# Nanobody mutations against a Micrococcaceae NUDIX domain-containing protein

The target was a NUDIX domain-containing protein from Micrococcaceae.

Target sequence: MSIPTLLRESGEVHPPAECQPRAVVAVIVERHGRIALFRRSQSVGHDRGRWHCITGYLESGASPEEQAFVELREETGLTENDLTDFRPGTPLLLVDHRGDPWLVHTFTAVTPRRRLAINDEHDDFRWAAPSKVRRFSNRVAWLDQVLEAAKATPTLGTSS

Starting nanobody, numbered sequentially along the chain: EVQLVESGGGLVQAGGSLRLSCAASGSIANKLLLRWYRQAPGKQRELVASIYNGGYTEYVDSVKGRFTISRDNAENTLYLQMNSLKPEDTAVYYCWDFSLSRGAKDYWGQGTQVTVSS

The two are predicted to dock like this:
């Protein structure tokens, strides 16, 4: 089962108390100030051939952090011994084409490793400077929102 | 095999302080995420605090401002400094570790009892 195309940030939408959004994790992999972009293979259900970050469903019984570690290992071969930093970003509330809400837990994982062991969900990867990401015109529609959210340290609301 | 041993629990009056320790048998220096959980009688185990390998920390709202999670990589020890303790903090406290390199396994300590009297 693949994550559907997510279209827009619905940050002003407050889901009903009884309706919980589906949850996913999204992980930005960094090396020496560059990010890894992964081209989705033709075997995935959505966004085939488009460039994205590491993503996966939040499985029952896992925390978002545990799921992020699992997706990193499965999709890049990286384990905790291959990372020099791992941190959460700001979560996103996005909608799919049916208007259904999705909660995206964002993370950044920093590695000195240049070579990644991608799995069959992807058919290529590239290290890109953040300023050159928009040159990947065939990128997943919500990638830019993940990039922005992953750079933001999660904060509780502030008021003085 | 990673072993985690909690210590520092005990009986303390409300408003008091305790410092919990979690000694690890192996290196914690490259652990991505370490946590404290607690379980009050008759309740489910709940997350208390998290510390990431880069030093970022998170807390459940009920302890924020009163508890501080920290780590000493040289001593392979995770800490929880608990100040301004309340009776509702009474629980068994557990440290938690996770390893992808060992098959995506959770590791738990045996727990240490904290009892806060009024």
């Amino acid at each position: 089962m693949s994550i559907p195309t997510l279209l827009r940030e619905s940050g002003e939408v407050h889901p009903p108390a009884e309706c919980q959004p589906r949850a996913v994790v999204a992980v930005i992999v960094e090396r020496h100030g560059r990010i890894a972009l992964f081209r989705r293979s033709q075997s995935v259900g959505h966004d085939r051939g488009r460039w994205h970050c590491i993503t996966g469903y939040l499985e029952s019984g896992a925390s978002p952090e545990e799921q992020a570690f699992v997706e990193l290992r499965e999709e890049t071969g990286l384990t905790e011994n291959d990372l020099t930093d791992f941190r959460p970003g700001t979560p996103l509330l996005l909608v799919d084409h049916r208007g259904d809400p999705w909660l995206v837990h964002t993370f950044t994982a920093v590695t000195p490793r240049r070579r990644l062991a991608i799995n069959d969900e992807h058919d290529d990867f590239r290290w890109a400077a953040p300023s050159k990401v928009r040159r990947f015109s065939n990128r997943v529609a919500w990638l830019d929102q993940v990039l922005e959210a992953a750079k933001a340290t999660p904060t509780l609301g502030t008021s003085s | 095999e990673v072993q985690l041993v909690e210590s520092g629990g005990g009986l303390v009056q409300a408003g008091g302080s305790l410092r919990l320790s979690c000694a690890a048998s192996g290196s914690i220096a490259n652990k991505l995420l370490l946590r404290w959980y607690r379980q009050a009688p008759g309740k489910q185990r709940e997350l208390v605090a998290s510390i990431y390998n880069g030093g970022y920390t998170e807390y459940v709202d009920s302890v924020k401002g009163r508890f501080t999670i920290s780590r000493d990589n040289a001593e392979n020890t995770l800490y929880l400094q608990m100040n301004s303790l309340k009776p509702e903090d009474t629980a068994v406290y557990y440290c938690w570790d996770f390893s992808l390199s060992r098959g995506a396994k959770d590791y738990w300590g045996q727990g240490t009892q904290v009892t806060v009297s009024s």

All structures were computed rather than measured, as was every judgment of whether a mutation strengthened binding, weakened it or left it unchanged.

## Glycine 54 to serine

The first variant changed glycine 54, in the nanobody's CDR2, to serine. The starting design could not be placed reliably on the target, so the glycine had no known partners. The variant scored below the starting design and was dropped.

Its placement was also uncertain, leaving no contacts to explain the result. Serine allows fewer backbone conformations than glycine, which may have suited this loop poorly.

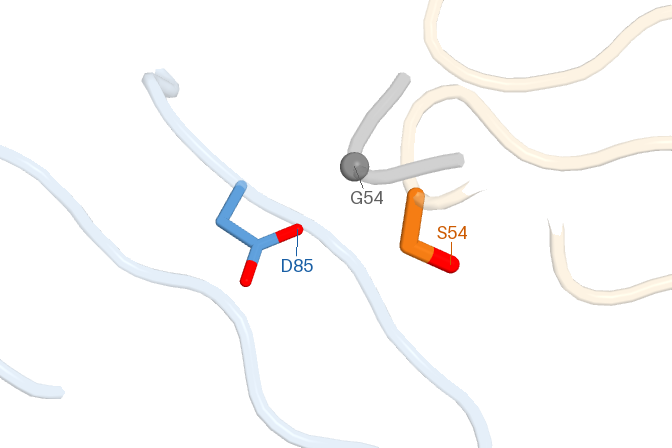
Glycine 54 to serine near target Asp85, with the old residue in gray, the new side chain in orange and the target in blue. The close-ups each come from a single predicted structure, whose polar contacts are dashed; a bond that most other predictions lack is treated as absent in the text.

## Arginine 35 to tryptophan

In CDR1, arginine 35, whose contacts were likewise unknown, was mutated to tryptophan. Predicted affinity was lower than for the starting design, and the arginine stayed.

No dependable model of the complex emerged. The mutation exchanged a flexible, positively charged side chain for a bulky aromatic one, and either the lost charge or the new shape could have been responsible.

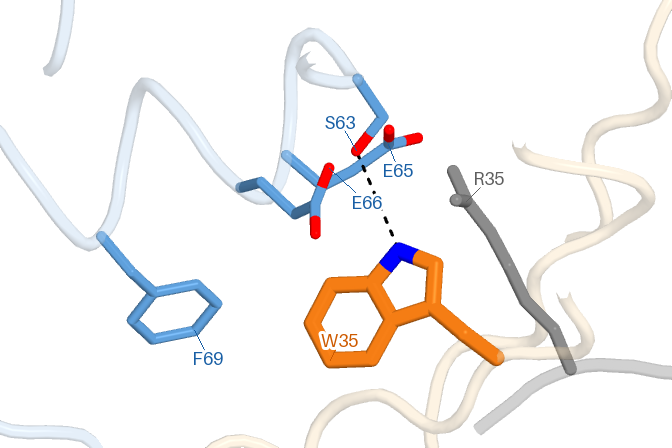
Arginine 35 to tryptophan, shown with target Ser63, Glu65, Glu66 and Phe69.

## Serine 99 to asparagine

This variant changed serine 99 in CDR3 to asparagine. The serine had no assignable partner in the starting design. The mutation was predicted to destabilize the complex and was not kept.

Asparagine is polar like serine but larger, with a different hydrogen-bonding geometry. With the nanobody's position still unresolved, the cause of the loss remained unclear.

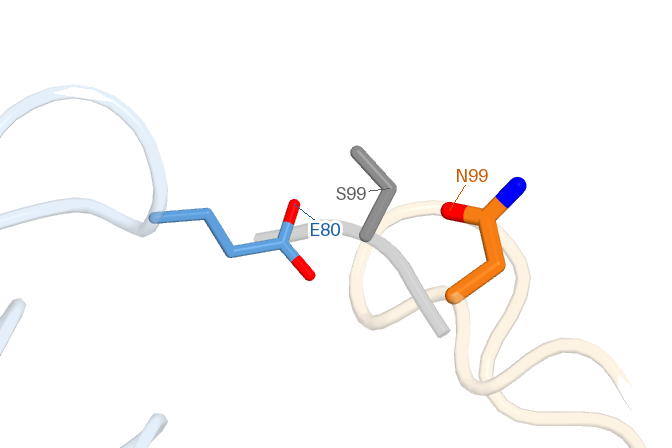
Serine 99 to asparagine beside target Glu80.

## Arginine 35 to aspartate

Arginine 35 in CDR1, still without established contacts, was next mutated to aspartate, reversing its charge. The variant scored below the starting design, which remained the best design so far.

The aspartate's contacts could not be determined. Both replacements at this position removed a long, positive side chain and both did worse, which suggested that arginine itself offered something useful.

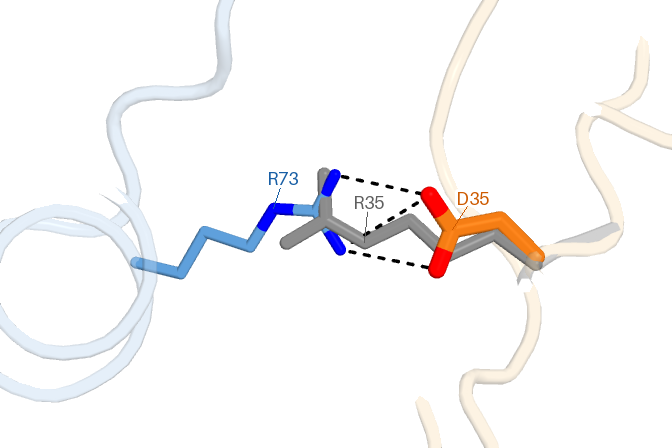
Arginine 35 to aspartate near target Arg73, with the earlier nanobody superimposed on the variant's pose.

## Tyrosine 56 to aspartate

Tyrosine 56 in CDR2, which had no assignable contacts in the starting design, was mutated to aspartate. Predicted affinity was lower than for the starting design, and the tyrosine was retained.

This variant had no trustworthy placement either. Losing the aromatic ring or adding a negative charge might have mattered, but no contacts could distinguish the two.

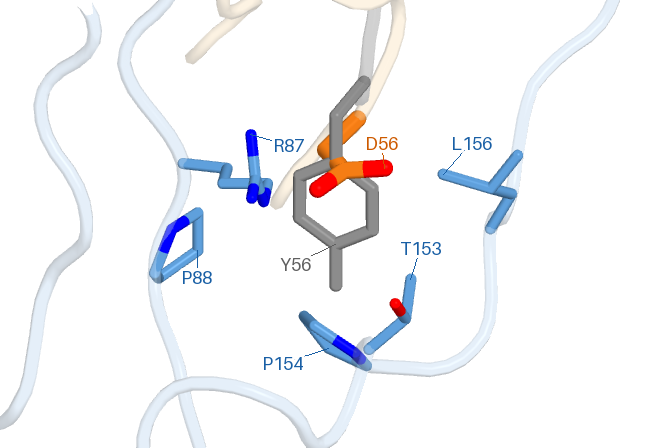
Tyrosine 56 to aspartate among target Arg87, Pro88, Thr153, Pro154 and Leu156.

## Aspartate 106 to arginine

In CDR3, mutating aspartate 106 to arginine replaced a short acidic side chain with a long basic one. What the aspartate touched, if anything, was unknown. Predicted affinity was far higher than for the starting design, and this variant became the best design so far.

The nanobody now adopted a well-defined position on the target. Its Arg106 formed a salt bridge with Glu66, on a target helix, and a hydrogen bond to the backbone of Gly61, in a target loop. Arginine probably succeeded because it had the reach and charge to engage both, whereas aspartate would have been repelled by the glutamate.

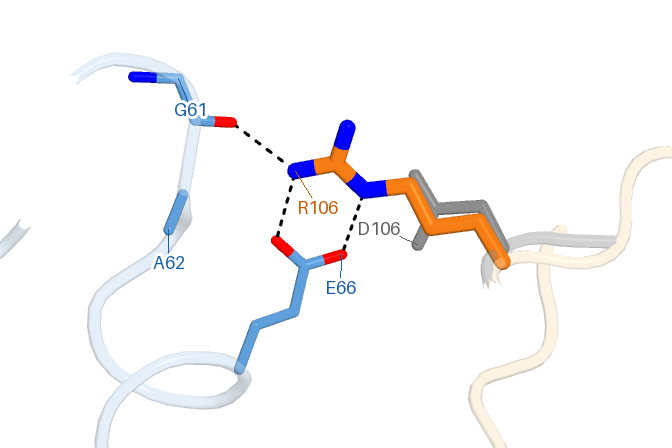
Aspartate 106 to arginine with target Gly61, Ala62 and Glu66.

## Tryptophan 96 to asparagine

In the design carrying Arg106, tryptophan 96 in CDR3 was mutated to asparagine. The tryptophan lay against target Glu66 and hydrogen-bonded to it. The variant scored far below the best design so far and was discarded.

The nanobody could no longer be placed reliably. Asparagine can donate a hydrogen bond, but it probably lacked the reach and broad surface of the indole ring.

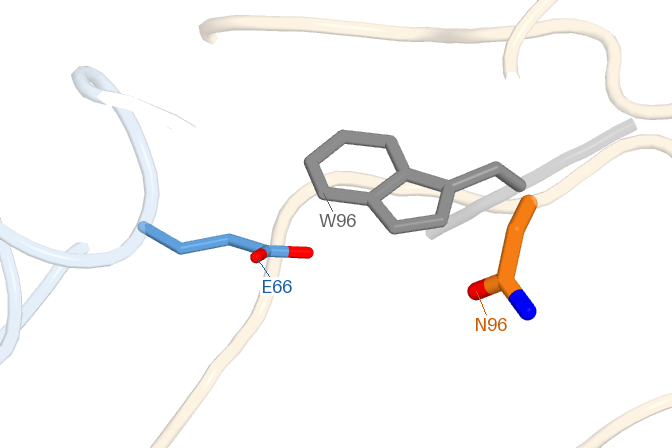
Tryptophan 96 to asparagine beside target Glu66.

## Serine 99 to histidine

Serine 99 in CDR3, which now hydrogen-bonded to target Glu80, was mutated to histidine. Predicted affinity was essentially unchanged, and the serine was kept.

The histidine only grazed Glu80. Elsewhere, nanobody Tyr52 gained packing against target Glu65, while nanobody Tyr56 lost contact with target Thr153 and nanobody Leu100 lost its backbone hydrogen bond to target Arg73. The gains and losses may have roughly cancelled.

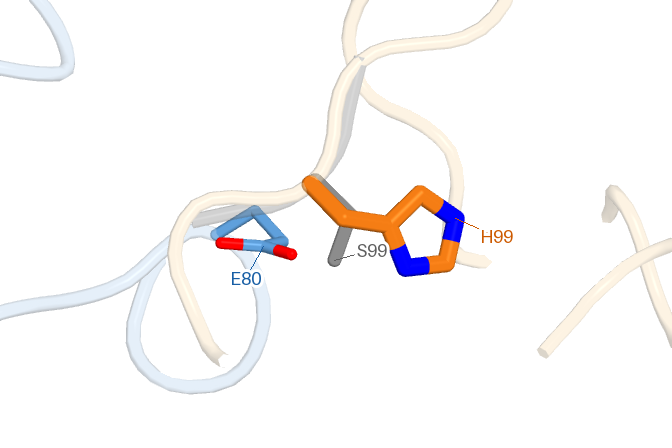
Serine 99 to histidine next to target Glu80.

## Arginine 102 to serine

Arginine 102, a CDR3 residue with no lasting target contact, was mutated to serine. The variant scored above the best design so far and replaced it, carrying Ser102 forward with Arg106.

The serine made no lasting contact either, so direct interactions did not explain the gain. A change in loop conformation or overall charge was a possible cause.

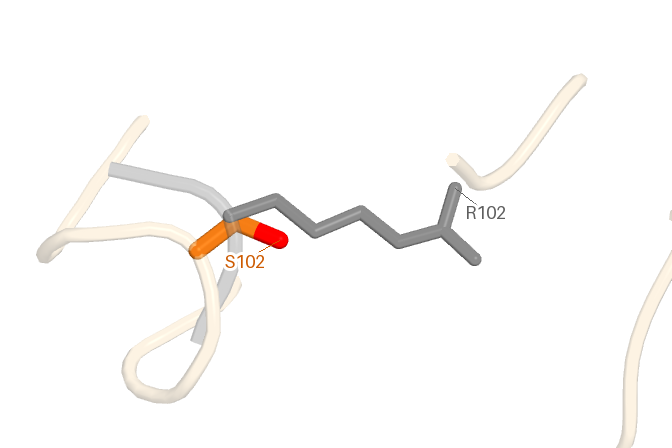
Arginine 102 to serine, with no target residue near enough to be shown.

## Tyrosine 56 to asparagine

Tyrosine 56 in CDR2, which rested against target Pro88 and Thr158, was mutated to asparagine. This was predicted to destabilize the complex, so the tyrosine stayed.

The asparagine only brushed target Arg87 and Pro88, although nanobody Leu32 gained contact with target Asp85. Aromatic rings pack well against proline, and the losses with both aspartate and asparagine suggested that a short polar side chain could not replace the ring.

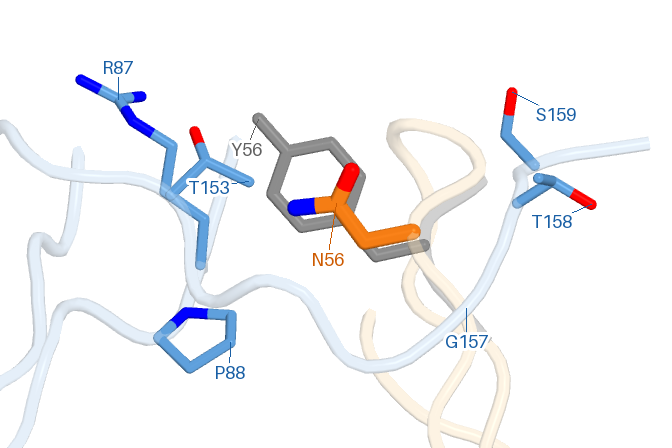
Tyrosine 56 to asparagine with target Arg87, Pro88, Thr153, Gly157, Thr158 and Ser159.

## Leucine 100 to isoleucine

Leucine 100 in CDR3 was mutated to isoleucine. The leucine sat against target Phe69, Arg73 and Thr79, with backbone hydrogen bonds to Arg73 and Glu80. Predicted affinity was higher, and Ile100 joined Ser102 and Arg106 in the best design so far.

The isoleucine preserved those interactions and added packing against Glu80, while nanobody Phe98 lost contact with target Val70. Branching closer to the backbone probably fitted this patch better.

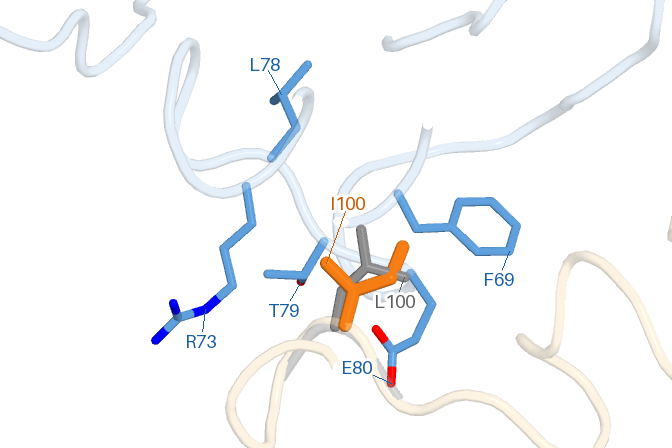
Leucine 100 to isoleucine amid target Phe69, Arg73, Leu78, Thr79 and Glu80.

## Tyrosine 52 to valine

Tyrosine 52 in CDR2 was mutated to valine. The tyrosine hydrogen-bonded to target Glu65 and lay against Phe86 and Pro88 on a target strand. The mutation was predicted to destabilize the complex greatly and was rejected.

Valine kept only the Phe86 contact. Nanobody Asn30 and Trp96 lost their hydrogen bonds to target Asn81 and Glu66, respectively, and nanobody Leu32 came off target Phe86, although nanobody Ile100 gained contact with target Val70. The tyrosine appeared to bridge helix and strand, steadying the wider interface.

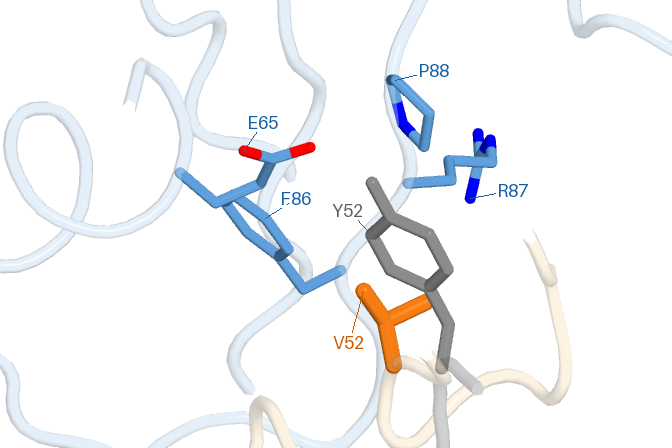
Tyrosine 52 to valine with target Glu65, Phe86, Arg87 and Pro88.

## Tyrosine 59 to leucine

Tyrosine 59 in CDR2, in only marginal contact with target Thr158, was mutated to leucine. The variant scored about level with the best design so far and was not carried forward.

The leucine had no persistent target partner. This peripheral position probably contributed little with either side chain.

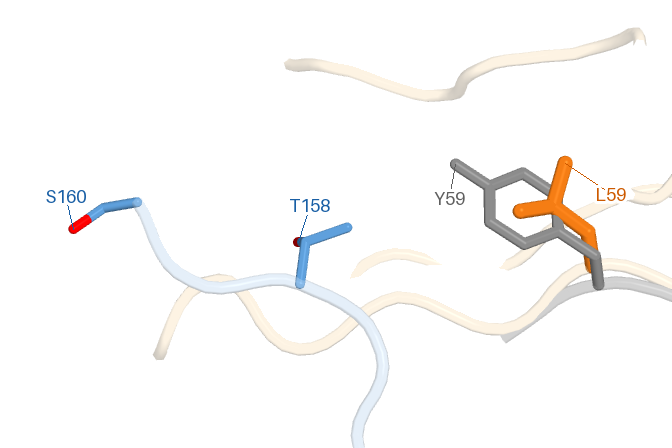
Tyrosine 59 to leucine near target Thr158 and Ser160.

## Alanine 104 to valine

Alanine 104 in CDR3, which sat against target Val70, was mutated to valine. Predicted affinity was lower, and the alanine remained.

The valine still touched Val70, and nanobody Asn53 gained packing against target Asp85. However, nanobody Asn30 lost its hydrogen bond to target Asn81, and nanobody Ile100 lost its packing against target Glu80. The extra bulk may have nudged the nanobody out of its closer fit.

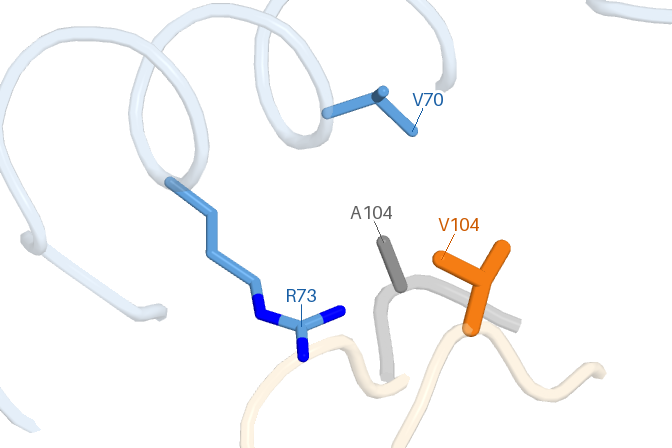
Alanine 104 to valine beside target Val70 and Arg73.

## Glycine 103 to tryptophan

Glycine 103 in CDR3, which lightly touched target Arg73, was mutated to tryptophan. The variant scored far below the best design so far and was set aside.

No reliable arrangement of the complex remained. The large ring may have crowded the target helix, or the loop may have needed glycine's flexibility.

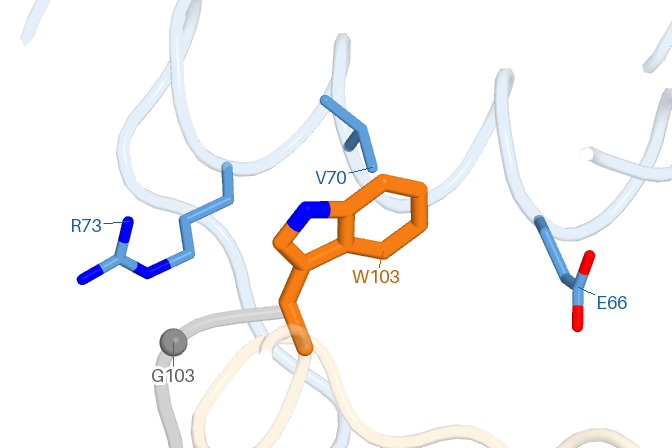
Glycine 103 to tryptophan with target Glu66, Val70 and Arg73, the variant superimposed on the earlier design's pose.

## The final design and the target's preferences

The best design overall combined aspartate 106 to arginine, arginine 102 to serine and leucine 100 to isoleucine. It scored far above the starting design and had a confidently modelled interface.

Final sequence: EVQLVESGGGLVQAGGSLRLSCAASGSIANKLLLRWYRQAPGKQRELVASIYNGGYTEYVDSVKGRFTISRDNAENTLYLQMNSLKPEDTAVYYCWDFSISSGAKRYWGQGTQVTVSS

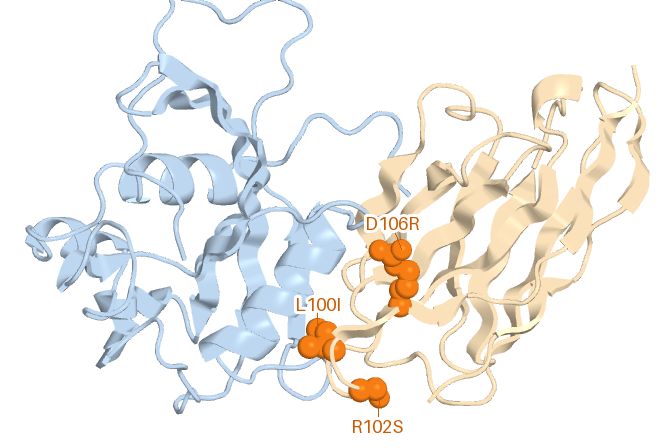
The whole final complex, with the target in pale blue, the nanobody in pale orange and the mutated side chains as orange spheres.

The predictions favored a binder that met the acidic end of the target's helix with positive charges and hydrogen-bonding aromatics. Nanobody Arg106 and Trp96 engaged target Glu66, while nanobody Arg35 and Tyr52 engaged target Glu65. The salt bridge made by Arg35 offered a plausible reason for the early losses at that position.

Hydrophobic side chains were favored around target Phe69, which was covered by nanobody Leu32, Leu33, Phe98 and Ile100. Nanobody Ser99, Ser101 and the Ile100 backbone hydrogen-bonded to target Glu80, Asn30 to target Asn81, and Asn53 to the target backbone at Thr84 and Phe86. Serine was preferred to arginine at nanobody position 102, while positions 59 and 99 tolerated leucine and histidine, respectively, though 99 did worse with asparagine in the starting design.

The predictions disfavored shrinking the aromatics at nanobody positions 52, 56 and 96, placing acidic residues at 35 or 106, and adding bulk at Gly54, Gly103 or Ala104.